# Point mutations in a helical minibinder against a DUF465 protein

Target, a DUF465 domain-containing protein from Undibacterium: MDRIASMLPDLIQDLENFQRVLSELAIEEFELRKIESALEARSAHPANFPDLAKKRAQVSALKEAAAHLHSRLSGRIEQRQRDLFDQMPTFH

Starting binder, 93 residues: KKKDKKKIKKLKKKYMKKMKELSKILKIIKKMAKMIDSSPGDDNYPLEFILLQLMQRFPKLSFSAMKLLDELLEVKKEEKKEEKKEEKEKEEE

Predicted complex (target, then binder):
Amino acid sequence: MDRIASMLPDLIQDLENFQRVLSELAIEEFELRKIESALEARSAHPANFPDLAKKRAQVSALKEAAAHLHSRLSGRIEQRQRDLFDQMPTFH
Amino acid sequence: KKKDKKKIKKLKKKYMKKMKELSKILKIIKKMAKMIDSSPGDDNYPLEFILLQLMQRFPKLSFSAMKLLDELLEVKKEEKKEEKKEEKEKEEE
């Protein structure tokens, strides 16, 4: 029982982290898309964006974090459901 | 270009709507977790099972939001496809 109660804060923290990562990813990816569109249309020069490589790396890292959190959360929730099912009083 | 800017703005709006849905679900999850914490004993199995089913909605909605970001890349790909199609039609005429 203590195991059940102690795991809920950790799961909620993971959900909050995932929400934060998705919010950050949207901000950075939409901004990066605008920069890339301007470069492709030749309405701006790469020198106008000295942090472009850093931003590309940040977006890539955020995408990996989002995929990792999605997989971890799905697995942890499924494992908790199995554990809870095994603890139900009507088991045979 | 103005067309690209419009499509990006629409996708950003759709994404932010999904983020609002995720925020609402998270608030409900936190409220249910507090109900479970305030109910001592082992008889919380039905409430926790419902909470976990609700928690499963979060990764599903998050995946939908991630697919909207993939559409941002597809908007770019569609523009190149239309550009190619216009060139082909011009040559045929």
């Amino acid at each position: 029982m203590d195991r059940i109660a102690s795991m809920l804060p950790d799961l909620i923290q993971d959900l909050e982290n995932f929400q934060r990562v998705l919010s950050e990813l949207a901000i950075e990816e939409f901004e990066l898309r605008k920069i890339e569109s301007a470069l492709e249309a030749r309405s701006a020069h790469p020198a106008n964006f000295p942090d472009l490589a850093k931003k590309r790396a940040q977006v890539s890292a955020l995408k990996e974090a989002a995929a990792h959190l999605h997989s971890r959360l799905s697995g942890r929730i499924e494992q908790r459901q199995r554990d809870l099912f095994d603890q139900m009083p009507t088991f045979h | 270009k103005k067309k690209d800017k419009k499509k990006i703005k629409k996708l950003k709006k759709k994404y932010m709507k999904k983020m609002k849905e995720l925020s609402k679900i998270l608030k409900i999850i936190k409220k249910m977790a507090k109900m479970i914490d305030s109910s001592p004993g082992d008889d919380n199995y039905p409430l926790e099972f419902i909470l976990l089913q609700l928690m499963q909605r979060f990764p599903k909605l998050s995946f939908s939001a991630m697919k909207l970001l993939d559409e941002l890349l597809e908007v770019k790909k569609e523009e190149k496809k239309e550009e190619k199609k216009e060139e082909k039609e011009k040559e045929e005429e």

The site was a long, mostly helical surface of the target, engaged by two binder helices. Target Leu8, Leu15, Phe18, Leu22, Phe30, Ile77 and Leu84 offered hydrophobic packing, while target Glu16, Arg33 and Arg80 supplied charges. All structures and binding outcomes were computed rather than measured. Each mutation was made in the running best, initially the starting binder.

## 1. Gln56Ala

Binder Gln56, in helix 2, packed against target Ile77 and hydrogen-bonded to target Gln81. Predicted binding after Gln56Ala was on par with that of the running best, which was retained. Alanine only grazed both residues, suggesting that the hydrogen bond contributed little.

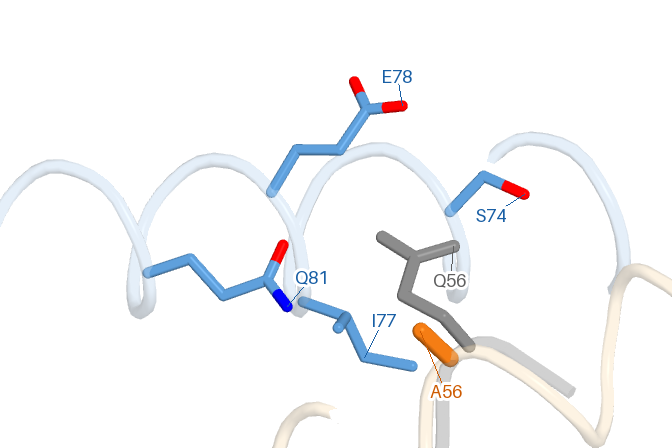
Gln56Ala beside target Ile77 and Gln81, with the old side chain in gray, the new one in orange and target residues in blue. Throughout, dashed lines are the polar contacts of just the one model drawn; only those that persist from model to model count as bonds in the text.

## 2. Tyr45Phe

Binder Tyr45, in helix 2, lay against target Leu84, Gln87 and Pro89 and hydrogen-bonded to the Gln87 backbone. The modelled effect of Tyr45Phe was neutral, and it was not kept. Phenylalanine contacted target Leu84, Gln87 and Met88, so the ring apparently sufficed without its hydroxyl.

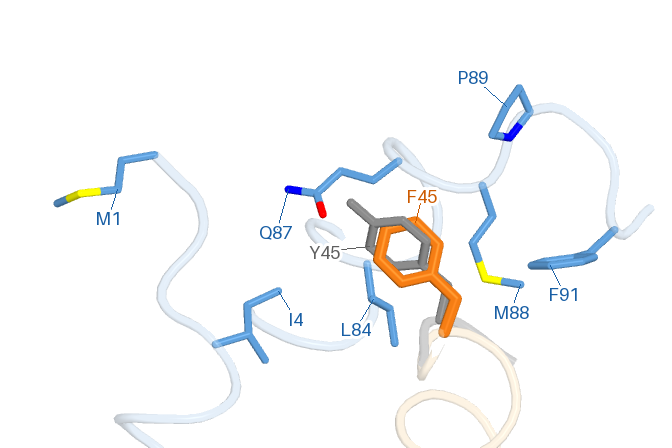
Tyr45Phe near target Leu84, Gln87, Met88 and Pro89.

## 3. Glu79Ala

Binder Glu79, in helix 2, had no stable contact with the target. With Glu79Ala in place, the binder was predicted to outbind the running best, and replaced it.

Alanine made no steady contact either, but the interface shifted. Binder Ile36 and Leu52 gained packing against target Ile4, and binder Glu48 hydrogen-bonded to its backbone. Binder Ile8, Lys12 and Tyr15 lost interactions with target Arg33, Phe30 and Leu22, respectively. Alanine's preference for helices may have helped, although the contacts did not establish a cause.

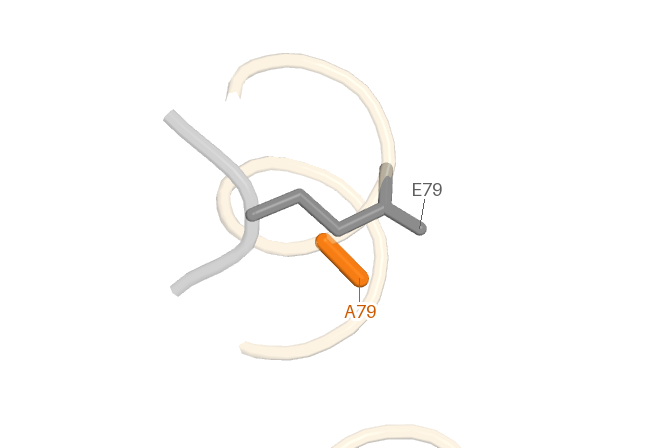
Glu79Ala, with the old binder laid onto the new pose and no target residue close enough to draw.

## 4. Ser62Gly

Binder Ser62, in helix 2, rested against target Phe18 and Leu22. Ser62Gly made no appreciable difference to computed complex formation and was set aside. Glycine scarcely reached either residue, suggesting that the serine's packing was dispensable.

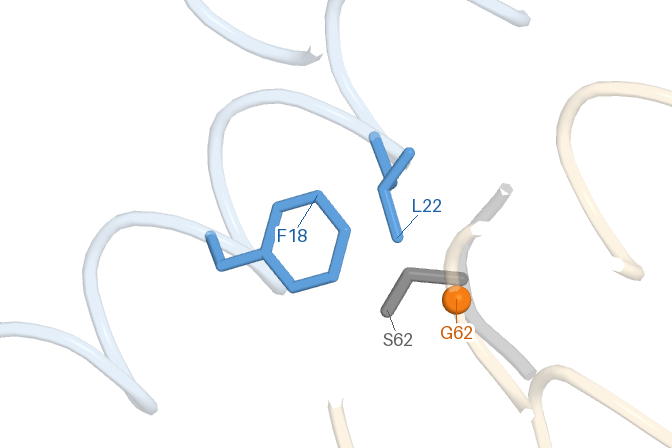
Ser62Gly opposite target Phe18 and Leu22.

## 5. Lys84Ile

Binder Lys84, toward the far end of helix 2, only brushed target Ala41. Binding after Lys84Ile was predicted to be comparable to that of the running best, which stood. Isoleucine packed against Ala41, but this small hydrophobic contact seemed insufficient to matter in this design.

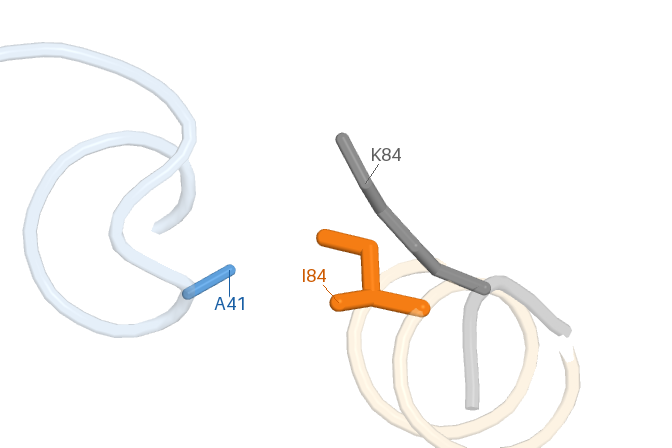
Lys84Ile next to target Ala41.

## 6. Glu74Val

Binder Glu74, in helix 2, formed a salt bridge with target Arg33. The predicted effect of Glu74Val on binding was a reduction, and it was discarded. Valine had no lasting target contact, and the interface shifts that accompanied Glu79Ala were largely reversed. Losing the charge pair, or placing a β-branched residue in a helix, could have been responsible.

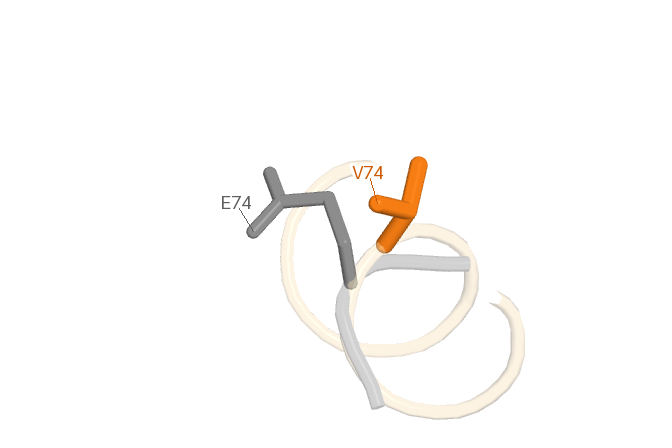
Glu74Val, with the old binder superposed on the new pose and no target residue near enough to show.

## 7. Lys30Pro

Binder Lys30, in helix 1, packed against target Ile12 and Glu16 and formed a salt bridge with the latter. With Lys30Pro in place, the binder was predicted to fall far short of the running best, and the variant was dropped. It could not be placed reliably on the target. Proline removed the positive charge and, lacking a backbone amide hydrogen, probably also disturbed the helix.

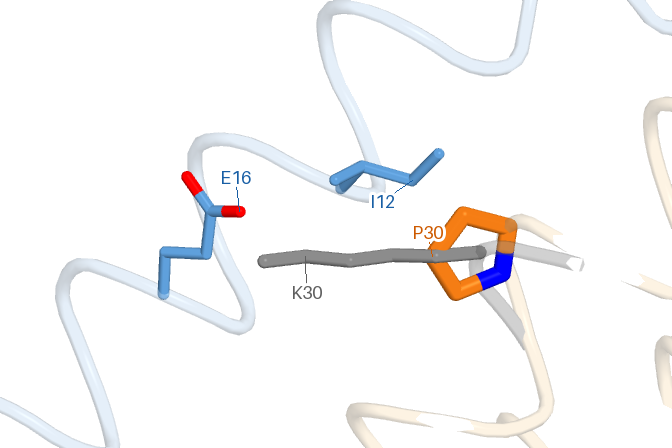
Lys30Pro near target Ile12 and Glu16.

## 8. Ser62Arg

Binder Ser62 still faced target Phe18 and Leu22. Ser62Arg brought a large loss in predicted complex formation and was rejected. The bound arrangement was too uncertain to assign contacts. Since glycine had been tolerated, the likely explanation was that a long, charged side chain could not be accommodated against this hydrophobic patch.

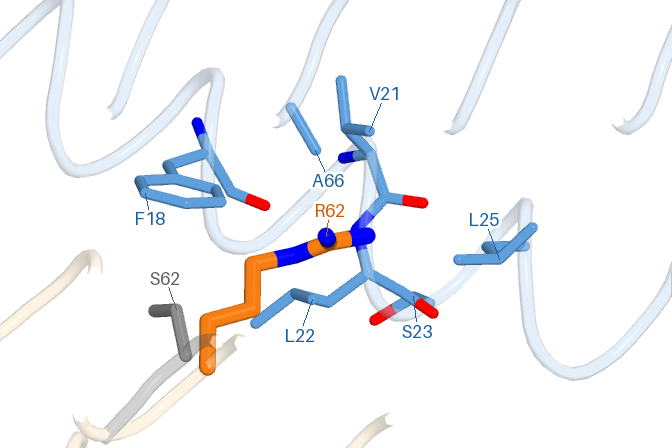
Ser62Arg laid onto the earlier design's pose, among target Phe18, Val21, Leu22 and Leu25.

## 9. Pro59Val

Binder Pro59, within helix 2, contacted target His70. Predicted binding after Pro59Val was better than that of the running best, and the mutation was carried forward.

Valine packed against target Leu73 instead. Binder Tyr15 regained its hydrogen bond to the target Leu22 backbone and packed against target Ala26, while binder Phe58 lost contact with target Phe18 and Gln19. Valine plausibly suited the nonpolar leucine, and restoring a backbone amide hydrogen may have made the helix more regular.

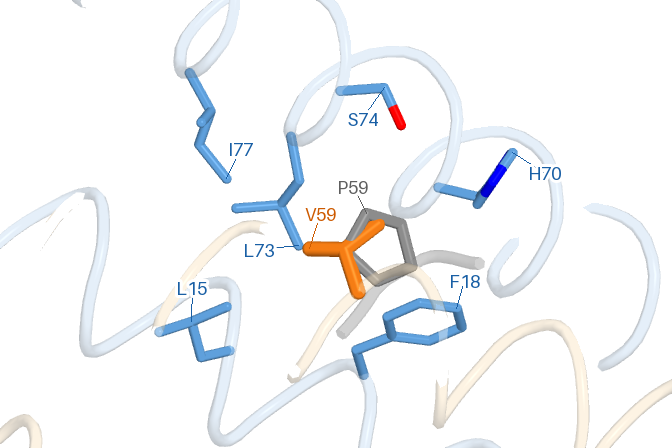
Pro59Val near target His70, Leu73 and Ile77.

## 10. Lys30Tyr

Binder Lys30 retained its packing against target Ile12 and its salt bridge with target Glu16. The computed effect of Lys30Tyr on binding was a large reduction, so lysine stayed.

Tyrosine touched both residues and hydrogen-bonded to Glu16, but neighboring binder Leu26 lost its packing against target Leu15 and Glu16. Both replacements at position 30 removed the positive charge, suggesting that the salt bridge mattered and that a neutral hydrogen bond was a poor substitute. The ring's bulk may have added to the cost.

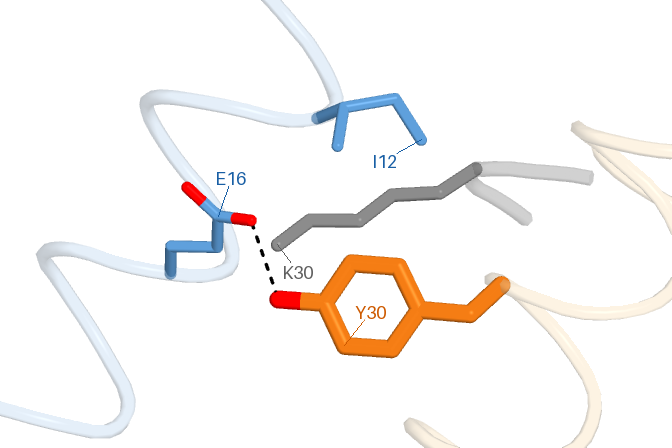
Lys30Tyr beside target Ile12 and Glu16.

## 11. Met66Leu

Binder Met66, in helix 2, lay against target Leu22. With Met66Leu in place, the binder was expected to match the running best, which remained unchanged. Leucine preserved the contact, consistent with the two similarly sized hydrophobic residues being interchangeable here.

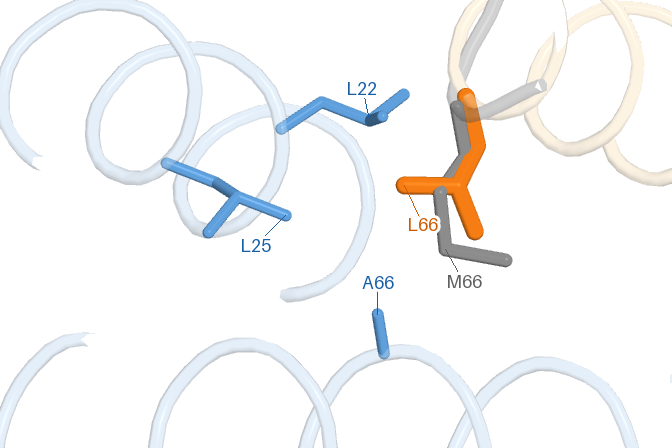
Met66Leu near target Leu22, Leu25 and Ala66.

## 12. Lys84Ile

In the running best, now carrying Pro59Val, binder Lys84 hydrogen-bonded to the backbone of target Glu40. Lys84Ile produced a gain in predicted complex formation and was adopted.

Isoleucine packed against both target Glu40 and Ala41, and binder Lys77 gained contact with target Arg33, although binder Tyr15 and Met19 lost interactions with target Leu22. The same mutation had been neutral in variant 5. Pro59Val may have repositioned helix 2 enough for isoleucine to pack more fully.

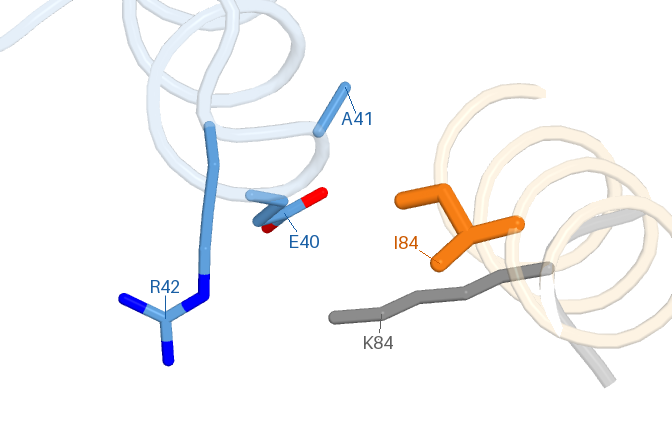
Lys84Ile alongside target Glu40, Ala41 and Arg42.

## 13. Tyr45Phe

Binder Tyr45 now contacted target Leu84, Gln87, Met88 and Pro89, without a hydrogen bond. Modelled binding after Tyr45Phe was level with that of the running best, and tyrosine was kept. Phenylalanine preserved all but the Pro89 contact, again suggesting that the hydroxyl was unnecessary.

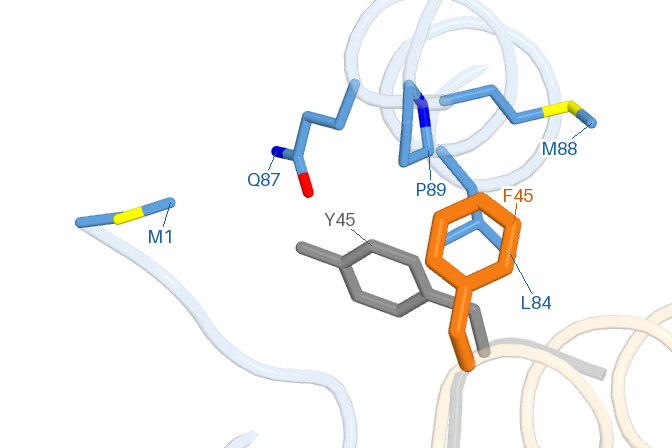
Tyr45Phe beside target Leu84, Gln87, Met88 and Pro89.

## 14. Glu48Leu

Binder Glu48, in helix 2, packed against target Ile4 and Leu84 and formed a salt bridge with target Arg80. The predicted effect of Glu48Leu was neutral, and it was not taken forward. Leucine contacted target Met1 and Leu84, while binder Ile29 and Met55 gained packing against target Ile12. The added hydrophobic contacts may have offset the lost charge pair.

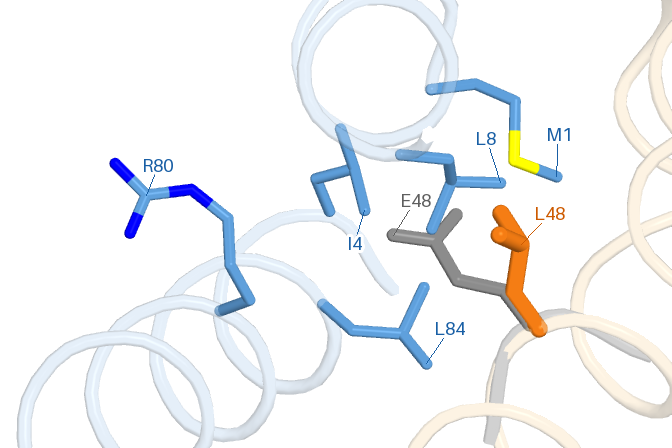
Glu48Leu among target Met1, Ile4, Arg80 and Leu84.

## 15. Ser62Gly

Binder Ser62 now packed only against target Phe18. With Ser62Gly in place, the binder was predicted to equal the running best, so serine remained. Glycine again made only glancing contact, while binder Val59 reached target His70 and binder Met66 reached target Leu25. This supported the inference that position 62 mainly needed to stay small.

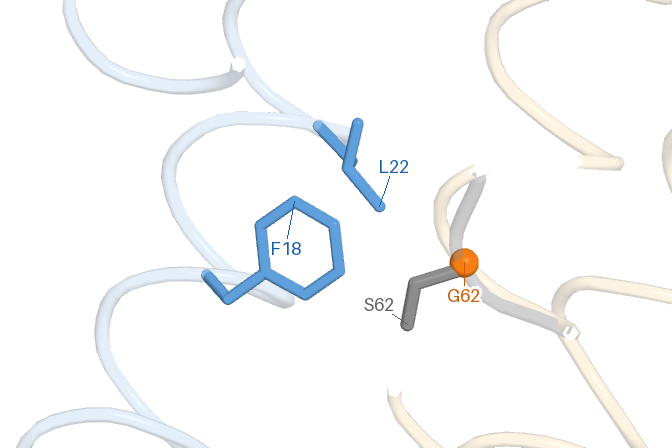
Ser62Gly facing target Phe18 and Leu22.

## 16. Ser39Ala

Binder Ser39, in the loop between the helices, made no persistent target contact. Ser39Ala left computed complex formation essentially unchanged and was not retained. Alanine likewise did not engage the target, which probably explained the lack of effect.

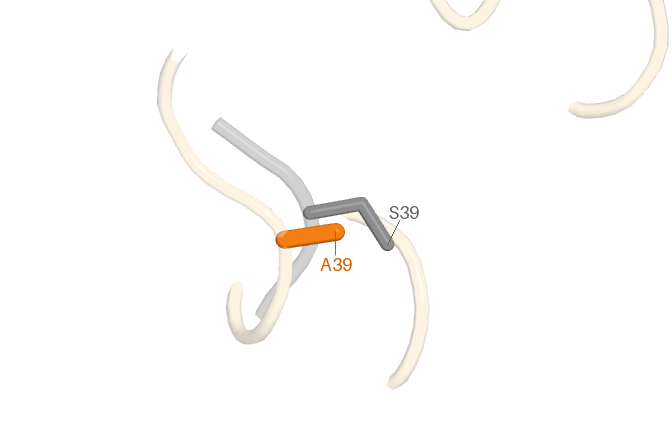
Ser39Ala, with no target residue close enough to draw.

## The best design

The best design overall was variant 12, combining Glu79Ala, Pro59Val and Lys84Ile. Its interface was modelled with confidence, and its predicted binding was far better than that of the starting binder.

Final binder: KKKDKKKIKKLKKKYMKKMKELSKILKIIKKMAKMIDSSPGDDNYPLEFILLQLMQRFVKLSFSAMKLLDELLEVKKEAKKEEIKEEKEKEEE

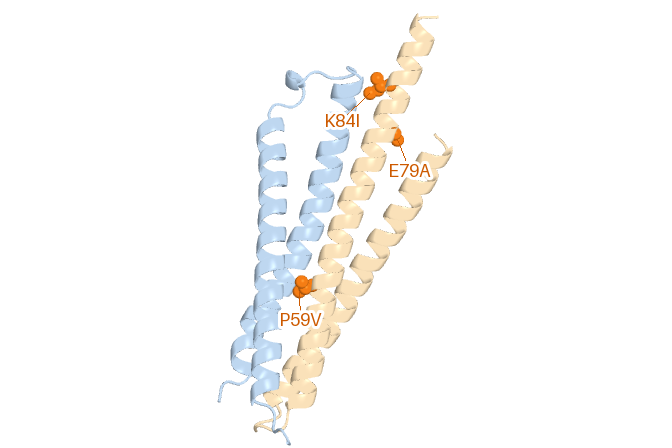
The final complex, with the target in pale blue, the binder in pale orange and side chains that differ from the start as orange spheres.

## What the predictions favored

The predictions favored an extended hydrophobic face. Binder Leu26, Ile29, Met55 and Phe58 gathered around target Leu15, binder Phe49 and Leu52 covered the stretch from target Arg80 to Met88, and binder Leu69, Leu72 and Leu73 met target Phe30. These positions were not mutated, so their importance was inferred from contacts alone.

Among the tested binder positions, the predictions favored lysine at 30 opposite target Glu16, glutamate at 74, which had paired with target Arg33 when tested, and a small residue at 62 opposite target Phe18. They also favored valine at 59 against target Leu73, alanine at 79 and, once Val59 was present, isoleucine at 84 against target Glu40 and Ala41. Either tyrosine or phenylalanine served at 45, and either methionine or leucine at 66, while the polar interactions of binder Glu48 and Gln56 appeared replaceable. The choices to avoid were proline or tyrosine at 30, arginine at 62 and valine at 74.